Scientist: The target is the bacterial Clp protease adapter ClpS: MAAPLTPAHAADLPGETRTLPAPQAEGSTRLDRPWKVVVWDDPINLMSYVAYVFQRLFGFSAEVANRKMREVHEEGSSVVATEARERAEFFVSRLHAYGLQATLEKVES
The starting antibody Fv is: VH: EVQLVQSGAEVKKPGSSVKVSCKASGGTSSGTKVSWVRQAPGQGLEWMGGIILMLGKANYAQKFQGRVTITADESTSTAYMELSSLRSEDTAVYYCARPDFHVDSAKSGSFSWGQGTLVTVSS VL: NFMLTQPHSVSESPGKTVTISCTRSSGKISRGSFYWYQQRPGSAPTTVIYRRNYRASGVPDRFSGSIDSSSNSASLTISGLKTEDEADYYCQSRDGSTGNVVFGGGTKLTVL

Here is the predicted structure of the unmutated complex.
């Protein structure tokens, strides 16, 4: 089920209450965040638009947003968040509203 | 799964405009991205532009910049493409295409295409 | 700004395998921005392959896509050819920096 979106919601600061990327030590698993949010390449979106959405929705720096966008373009997909299920579903819904292809995947144990 | 139904064929005179509609059924409002592609008789596919309906933001191929306007009405799930200053070389079938959105990767990422709208520009 | 070049036509017998190439003229072919469409006479195109090698819903597993970075090309491979596979096939990519969508010229597949 897709959530309706409006330009005001897409533009304003309450939408900036972003889940910061967790600065997790490599090699540890966050059992409370078992869902990956995956963004896939598609035939229409501009790379600059994709990077903009990543900054807007996830609070990435320009450098991180561009790196993730290049992963989408060059590798076909990029993991942009790892969250609890409800949060991951929220991000996927927001990404769909921006017209980006996004899916959920459970982190493998 | 999204079905796209386009408006009917049109015959236009040079210098006039045409507006083609593309109505979605079975889709979701969050999948508010539409692309327009045309195909002249005996020719290949040519992208014209697209729109992300939620933002009201259209993106156009440079060849058509200034002559094409792509709009949408989210309340009716309908996108529109208007091409102005028509010439005989604008005679083509005009298609809309819309991506399928789904949380499951096995069910997302492909495009549904409308049936096409023949626009004939007679001189 | 680039072109995608496809052979004008290919033909092969039922039950055999055919490969349709699509070569990008400049810049690296993107591993993730490559699509294939099928168009039967008088019909709208339908998606066959998206995201380089994923089959669209309802597309038989005898259809596959691949990328060859060394020749800067993509390929659509159809094994076990059937007469219903007779169609025009288009590859498509995108210039991510400009947003331009580029189609190949199309390949007419004949099943003899």
């Amino acid at each position: 089920m897709a959530a309706p979106l409006t330009p005001a919601h897409a533009a304003d600061l309450p939408g900036e209450t972003r889940t910061l990327p967790a600065p997790q030590a490599e090699g540890s698993t966050r059992l409370d965040r078992p869902w990956k949010v995956v963004v896939w390449d598609d035939p229409i979106n501009l790379m600059s638009y994709v990077a903009y959405v990543f900054q807007r929705l996830f609070g990435f720096s320009a450098e991180v947003a561009n790196r993730k966008m290049r992963e989408v373009h060059e590798e076909g997909s990029s993991v942009v968040a790892t969250e609890a299920r409800e949060r991951a579903e929220f991000f996927v819904s927001r990404l769909h509203a921006y017209g980006l292809q996004a899916t959920l995947e459970k982190v493998e144990s | 799964e999204v079905q796209l139904v386009q408006s009917g064929a049109e015959v236009k005179k040079p210098g006039s405009s045409v507006k083609v509609s593309c109505k979605a059924s079975g889709g979701t409002s969050s999948g508010t991205k539409v692309s327009w592609v045309r195909q002249a008789p005996g020719q290949g596919l040519e992208w014209m532009g697209g729109i992300i309906l939620m933002l009201g933001k259209a993106n156009y191929a440079q060849k058509f910049q200034g002559r094409v306007t792509i709009t949408a009405d989210e309340s009716t799930s309908t996108a529109y493409m208007e091409l102005s200053s028509l010439r005989s070389e604008d005679t083509a079938v005009y298609y809309c295409a819309r991506p399928d959105f789904h949380v499951d990767s096995a069910k997302s990422g492909s495009f549904s295409w409308g049936q096409g709208t023949l626009v004939t520009v007679s001189s | 700004n680039f072109m995608l070049t496809q052979p004008h036509s290919v033909s092969e017998s039922p039950g055999k395998t055919v490969t349709i190439s699509c070569t990008r003229s400049s810049g690296k072919i993107s591993r993730g921005s490559f699509y294939w469409y099928q168009q039967r006479p008088g019909s709208a195109p339908t998606t066959v392959i998206y995201r380089r090698n994923y089959r669209a819903s309802g597309v038989p597993d005898r259809f596959s896509g691949s990328i060859d970075s060394s020749s800067n090309s993509a390929s659509l491979t159809i094994s076990g050819l059937k007469t219903e596979d007779e169609a025009d096939y288009y590859c498509q990519s995108r210039d991510g920096s400009t947003g331009n969508v580029v189609f190949g010229g199309g390949t007419k597949l004949t099943v003899l």
Where do they meet?

Colleague: Mainly at ClpS W40 to Y49, H73 to E75, and H96 to L104. Antibody residues carry VH or VL, unprefixed residues belong to ClpS, and numbering is sequential along each chain. Every structure and binding outcome here comes from computation rather than experiment.

Scientist: VH M54 rests on A97 and Y98, while VL S30 and VL Y35 hydrogen-bond to the H73 and D41 backbones, respectively. Does the mutant with VH M54V, VL S30P and VL Y35F bind more tightly or more loosely than the start?

Colleague: Neither; it is predicted to bind about as well, so the start remains the incumbent. Valine keeps only A97 and both hydrogen bonds go, perhaps offset by proline packing on H73 and a new bond from VL S33 to D41.

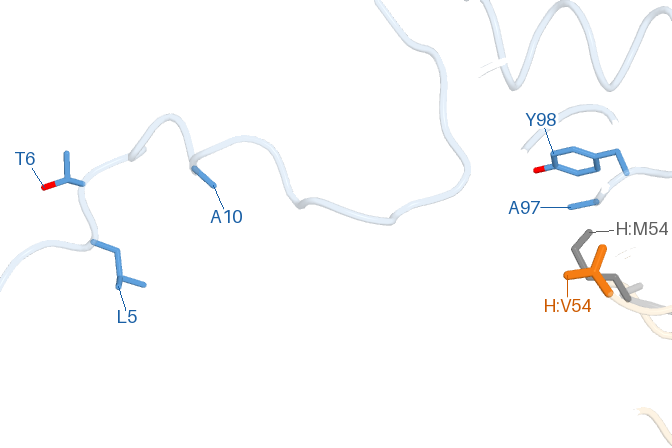
VH M54V near A97 and Y98, with the old side chain gray, the new one orange and target residues blue. Each close-up shows one of several predicted models, with close polar atoms joined by dashes; the text follows the consensus of the predictions, so the two can differ.

Scientist: VH H102 and VH D104 graze T103, and VH F111 lies against P43. Is binding gained or reduced with VH H102S, VH D104L and VH F111Y?

Colleague: Neither; predicted binding is about unchanged. Leucine meets the target's L104 and tyrosine hydrogen-bonds to D42, but losses elsewhere, including VH D100's bond to Q101, may cancel that.

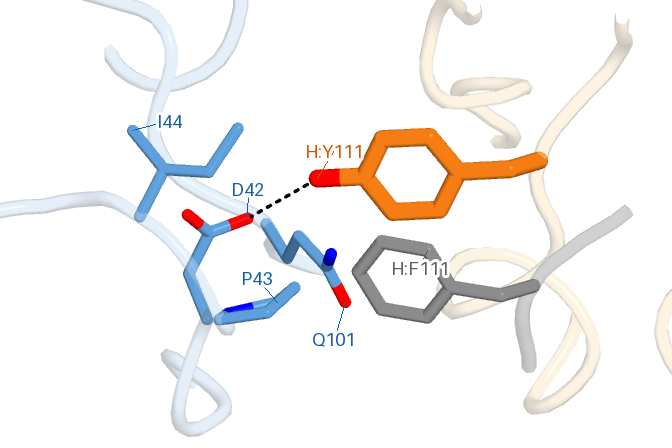
VH F111Y beside D42 and P43.

Scientist: VH S105 contacts W40 and T103, VL S30 bonds to H73, and VL R94 pairs with D41 and bonds to the D42 and N45 backbones. How would you classify VH S105D with VL S30V and VL R94L?

Colleague: Affinity-reducing, by prediction. No reliable pose emerges to explain it. Leucine cannot reproduce arginine's polar network, a plausible cause that this mutant doesn't isolate.

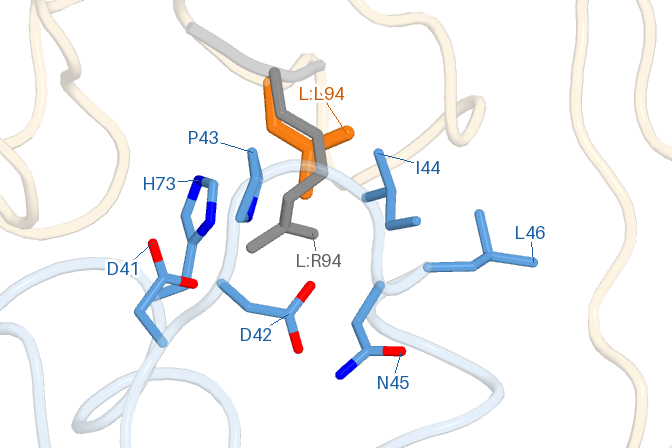
VL R94L with D41, D42 and N45.

Scientist: VH D100's backbone bonds to Q101, VH F101 nestles against H96 and G99 to Q101, and VL Y54 touches W40. Are VH D100T, VH F101N and VL Y54V together a downgrade?

Colleague: No, a predicted lateral move. Threonine keeps the backbone bond. Asparagine hydrogen-bonds to H96 and the L100 backbone, possibly compensating as valine lets go of W40.

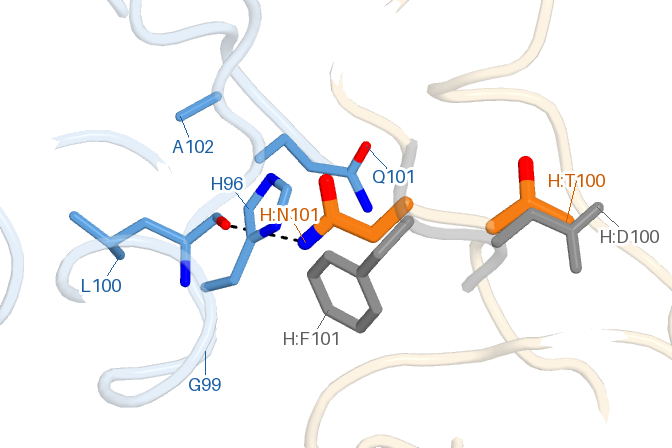
VH F101N and VH D100T near H96, L100 and Q101.

Scientist: VH K33 forms a salt bridge with D42, bonds to G99's backbone and contacts I44. VL Y54 touches W40, and VL V101 grazes P43. Do VH K33I, VL Y54E and VL V101L make a tighter or looser binder?

Colleague: Neither; modelled affinity roughly matches the incumbent's. Isoleucine keeps only the packing on I44 and G99, glutamate leaves W40, and leucine settles against P43. Opposing effects could be hidden here.

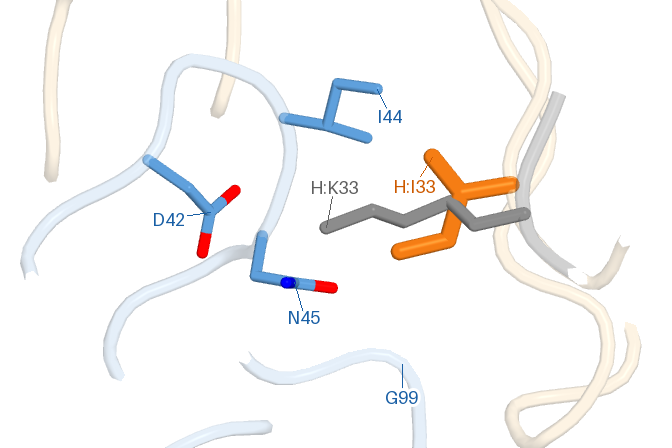
VH K33I among D42, I44 and G99.

Scientist: VH I52 leans on Y49, VH H102 skims the target, and VL Y35 lines D41 to P43. With VH I52M, VH H102I and VL Y35V, does the Fv bind more tightly or more loosely?

Colleague: More loosely, the prediction says, with no dependable pose. Valine may be too short to replace tyrosine along that loop, though any of the mutations could contribute.

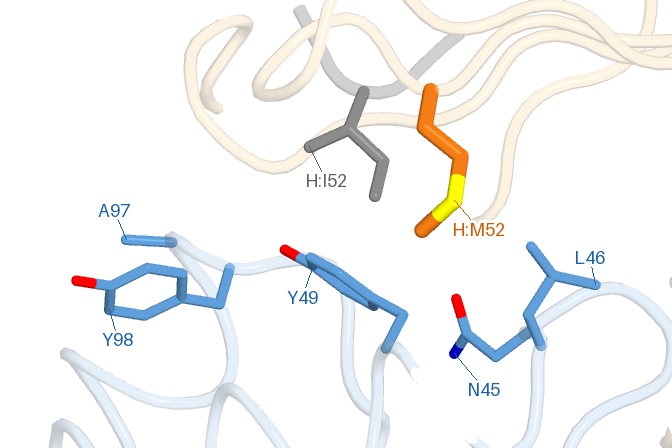
VH I52M with Y49 and Y98.

Scientist: Is binding gained or reduced with VH K33I alone, replacing the lysine that pairs with D42?

Colleague: Gained, as modelled, and this becomes the incumbent. Isoleucine holds I44 and G99 without the polar bonds, so burying lysine's charge may cost more than those bonds repay. The accompanying VL mutations apparently mask this benefit in the earlier mutant.

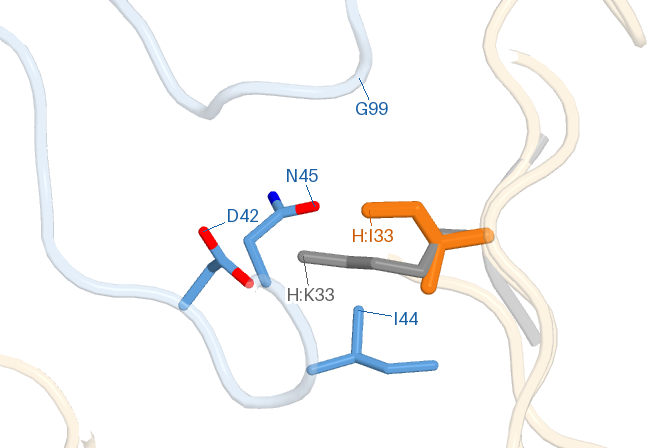
VH K33I beside D42, I44, N45 and G99.

Scientist: VH L55 touches Y49, VH S105 contacts W40 and T103, and VL R31 pairs with E75. How do VH L55I, VH S105H and VL R31E classify?

Colleague: As affinity-enhancing in the prediction, and all three carry forward. Both VH positions keep their partners, while glutamate swaps the salt bridge for a backbone bond to H73. Histidine may cover W40 better, but no single mutation can claim the gain.

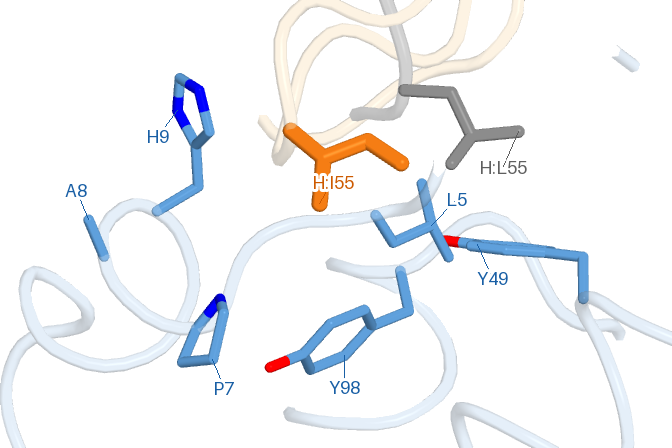
VH L55I near Y49 and Y98.

Scientist: VH I55 sits on Y49, VH K57 reaches A3 and L5, and VL R51 contacts W40 and D41's backbone. Is combining VH I55V, VH K57Y and VL R51K a downgrade?

Colleague: Yes, a predicted downgrade. Valine trades Y49 for L13, tyrosine loses the A3 hydrogen bond, and lysine bonds to Q101 instead of D41. The replacement contacts are presumably poorer.

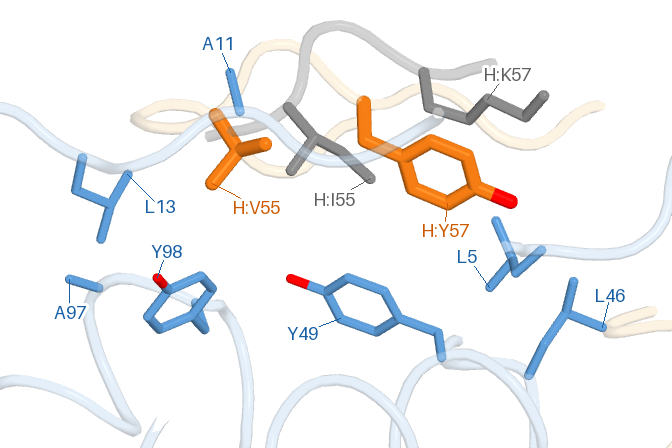
VH I55V and VH K57Y with L5, L13 and Y49.

Scientist: VH G31 skims H96, VH M54 rests on A97 and Y98, and VL E31 bonds to H73. Tighter or looser with VH G31P, VH M54I and VL E31R?

Colleague: Neither; computed affinity is similar, so the incumbent stays. Isoleucine keeps both partners and arginine regains E75, perhaps offset as proline loses touch and VL S33 drops a bond to D41.

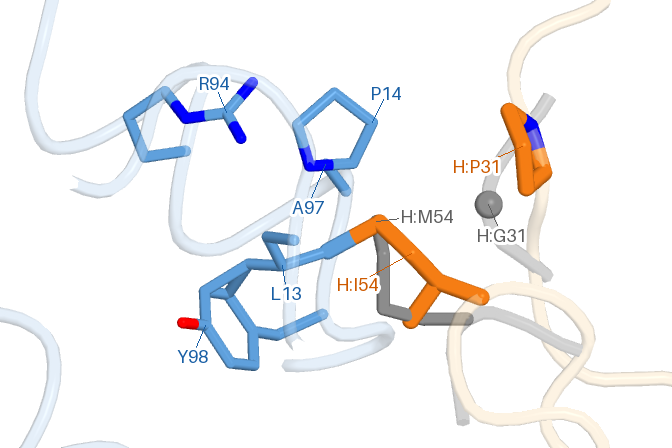
VH M54I and VH G31P near A97 and Y98.

Scientist: VH D104 grazes T103, while VL Y35 and VL R51 both bond to D41's backbone. Do VH D104S, VL Y35K and VL R51L tighten or loosen binding?

Colleague: They are predicted to loosen it greatly. The pose shifts, serine makes no lasting contact, lysine scarcely reaches P43, and leucine keeps only W40. Losing both bonds to D41 is a likely contributor.

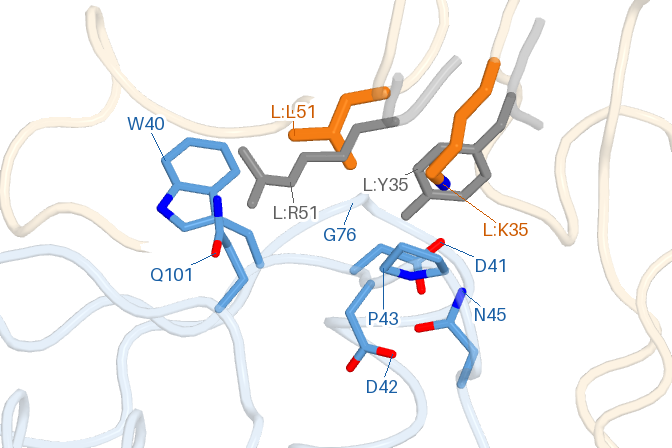
VL R51L and VL Y35K around W40, D41 and P43.

Scientist: VH P99 lightly touches I44 and Q101. Is binding gained or reduced with VH P99M, plus VH M54I by A97 and Y98 and VL E31R by H73?

Colleague: Gained, by a large predicted margin, giving a new incumbent. The pose shifts: arginine pairs with E75 and makes a backbone bond with E74, VH I54 keeps A97, and VH I52 moves from Y49 onto I44 and G99. The similar mutant with VH G31P instead of VH P99M is neutral, which suggests methionine matters in this combination, though its faint contacts with D42, P43 and Q101 don't explain why.

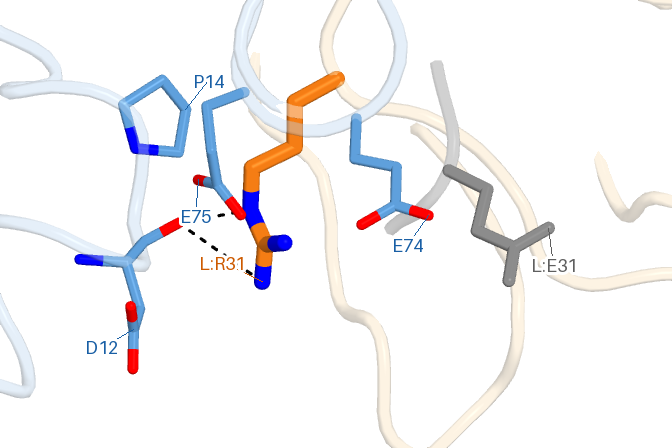
VL E31R near E74 and E75, with the old binder laid onto the new pose.

Scientist: VH F101 covers H96 and G99 to Q101, VH G109 grazes Q101, and VL R52 bonds to E75's backbone. Are VH F101H, VH G109S and VL R52T a downgrade?

Colleague: Yes, a large one by prediction. Histidine contacts Q101 and A102 but abandons H96, G99 and L100, and the other two positions disengage. Lost nonpolar packing and the missing E75 bond may both count.

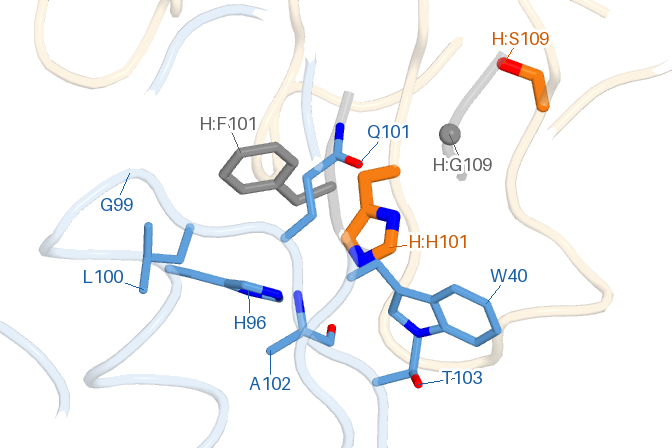
VH F101H and VH G109S with H96, Q101 and A102.

Scientist: VH G50 only just reaches I44. Is the VH G50M mutant tighter or looser than the incumbent?

Colleague: Far looser, as modelled. Methionine presses on I44, while VH I33 and VH I52 lose it. The added bulk seems to displace better-fitting neighbours.

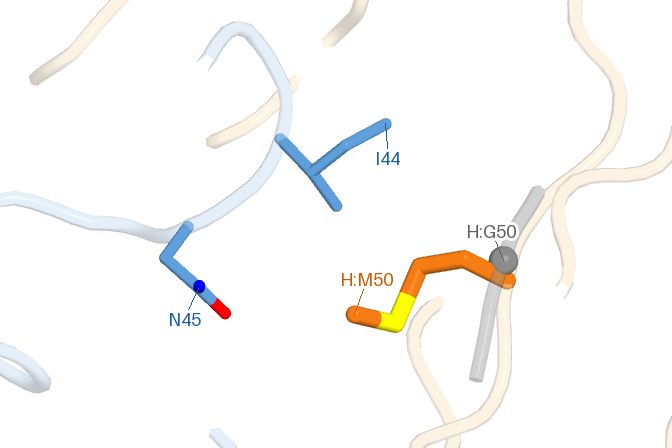
VH G50M beside I44 and N45, with the old binder laid onto the new pose.

Scientist: VL G32 skims D41, H73, E74 and G76. Does the VL G32Q mutant bind more tightly or more loosely?

Colleague: Much more loosely, in the prediction. Glutamine merely brushes H73 and E74, and VH I54 loses A97. The contacts hardly explain so large a drop; glycine's size or backbone freedom may be needed.

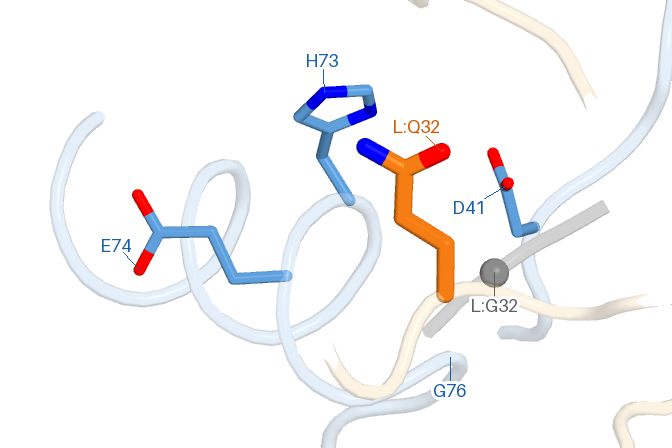
VL G32Q among D41, H73, E74 and G76.

Scientist: VH G31 now lacks a stable contact, VH F101 covers H96 and G99 to Q101, and VH G109 grazes Q101. Is binding gained or reduced with VH G31A, VH F101P and VH G109S?

Colleague: Predicted binding is sharply reduced. In a shifted pose, alanine brushes H96 and G99, proline retains only H96, and serine disengages. Both mutants that replace VH F101 and VH G109 together fare badly, so those effects cannot be separated.

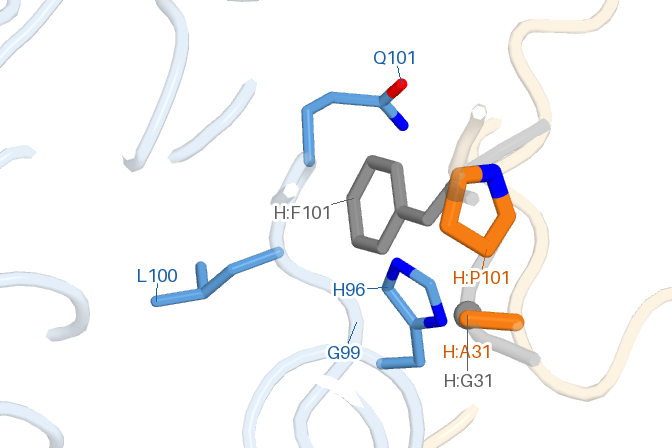
VH F101P and VH G31A near H96 and G99, with the old binder laid onto the new pose.

Scientist: Which design is best overall?

Colleague: The one carrying VH K33I, VH M54I, VH L55I, VH P99M and VH S105H, with VL back at its starting sequence. It has a confident modelled interface and is predicted to bind far better than the start: VH: EVQLVQSGAEVKKPGSSVKVSCKASGGTSSGTIVSWVRQAPGQGLEWMGGIILIIGKANYAQKFQGRVTITADESTSTAYMELSSLRSEDTAVYYCARMDFHVDHAKSGSFSWGQGTLVTVSS VL: NFMLTQPHSVSESPGKTVTISCTRSSGKISRGSFYWYQQRPGSAPTTVIYRRNYRASGVPDRFSGSIDSSSNSASLTISGLKTEDEADYYCQSRDGSTGNVVFGGGTKLTVL

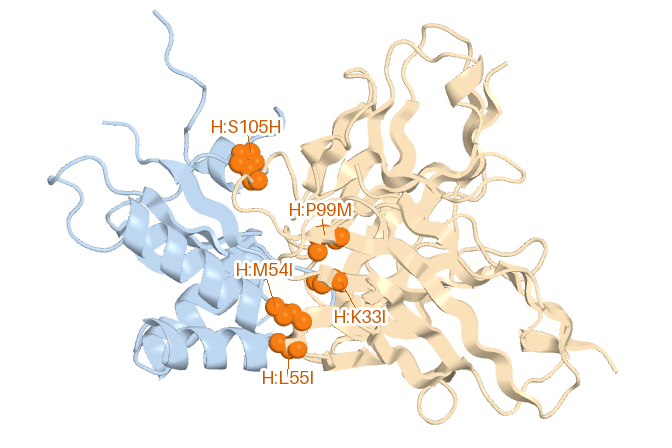
The final complex, with ClpS pale blue, the Fv pale orange and side chains that differ from the start as orange spheres.

Scientist: What does ClpS want from a binder?

Colleague: The predictions favor nonpolar packing around I44 from VH I33 and VH I52, with VL R94 and VL S33 supplying polar bonds to the same loop. They favor keeping VH F101 against H96 and G99 to Q101, although asparagine is tolerated in one combination. VH I54 and VH I55 cover A97, Y98 and Y49, VH H105 and VL R51 meet W40, and VL R31 and VL R52 hold E75; these, like VH M99, have support only from grouped mutations. Avoid bulk at VH G50 and VL G32, and avoid stripping away several polar partners of the D41 loop at once.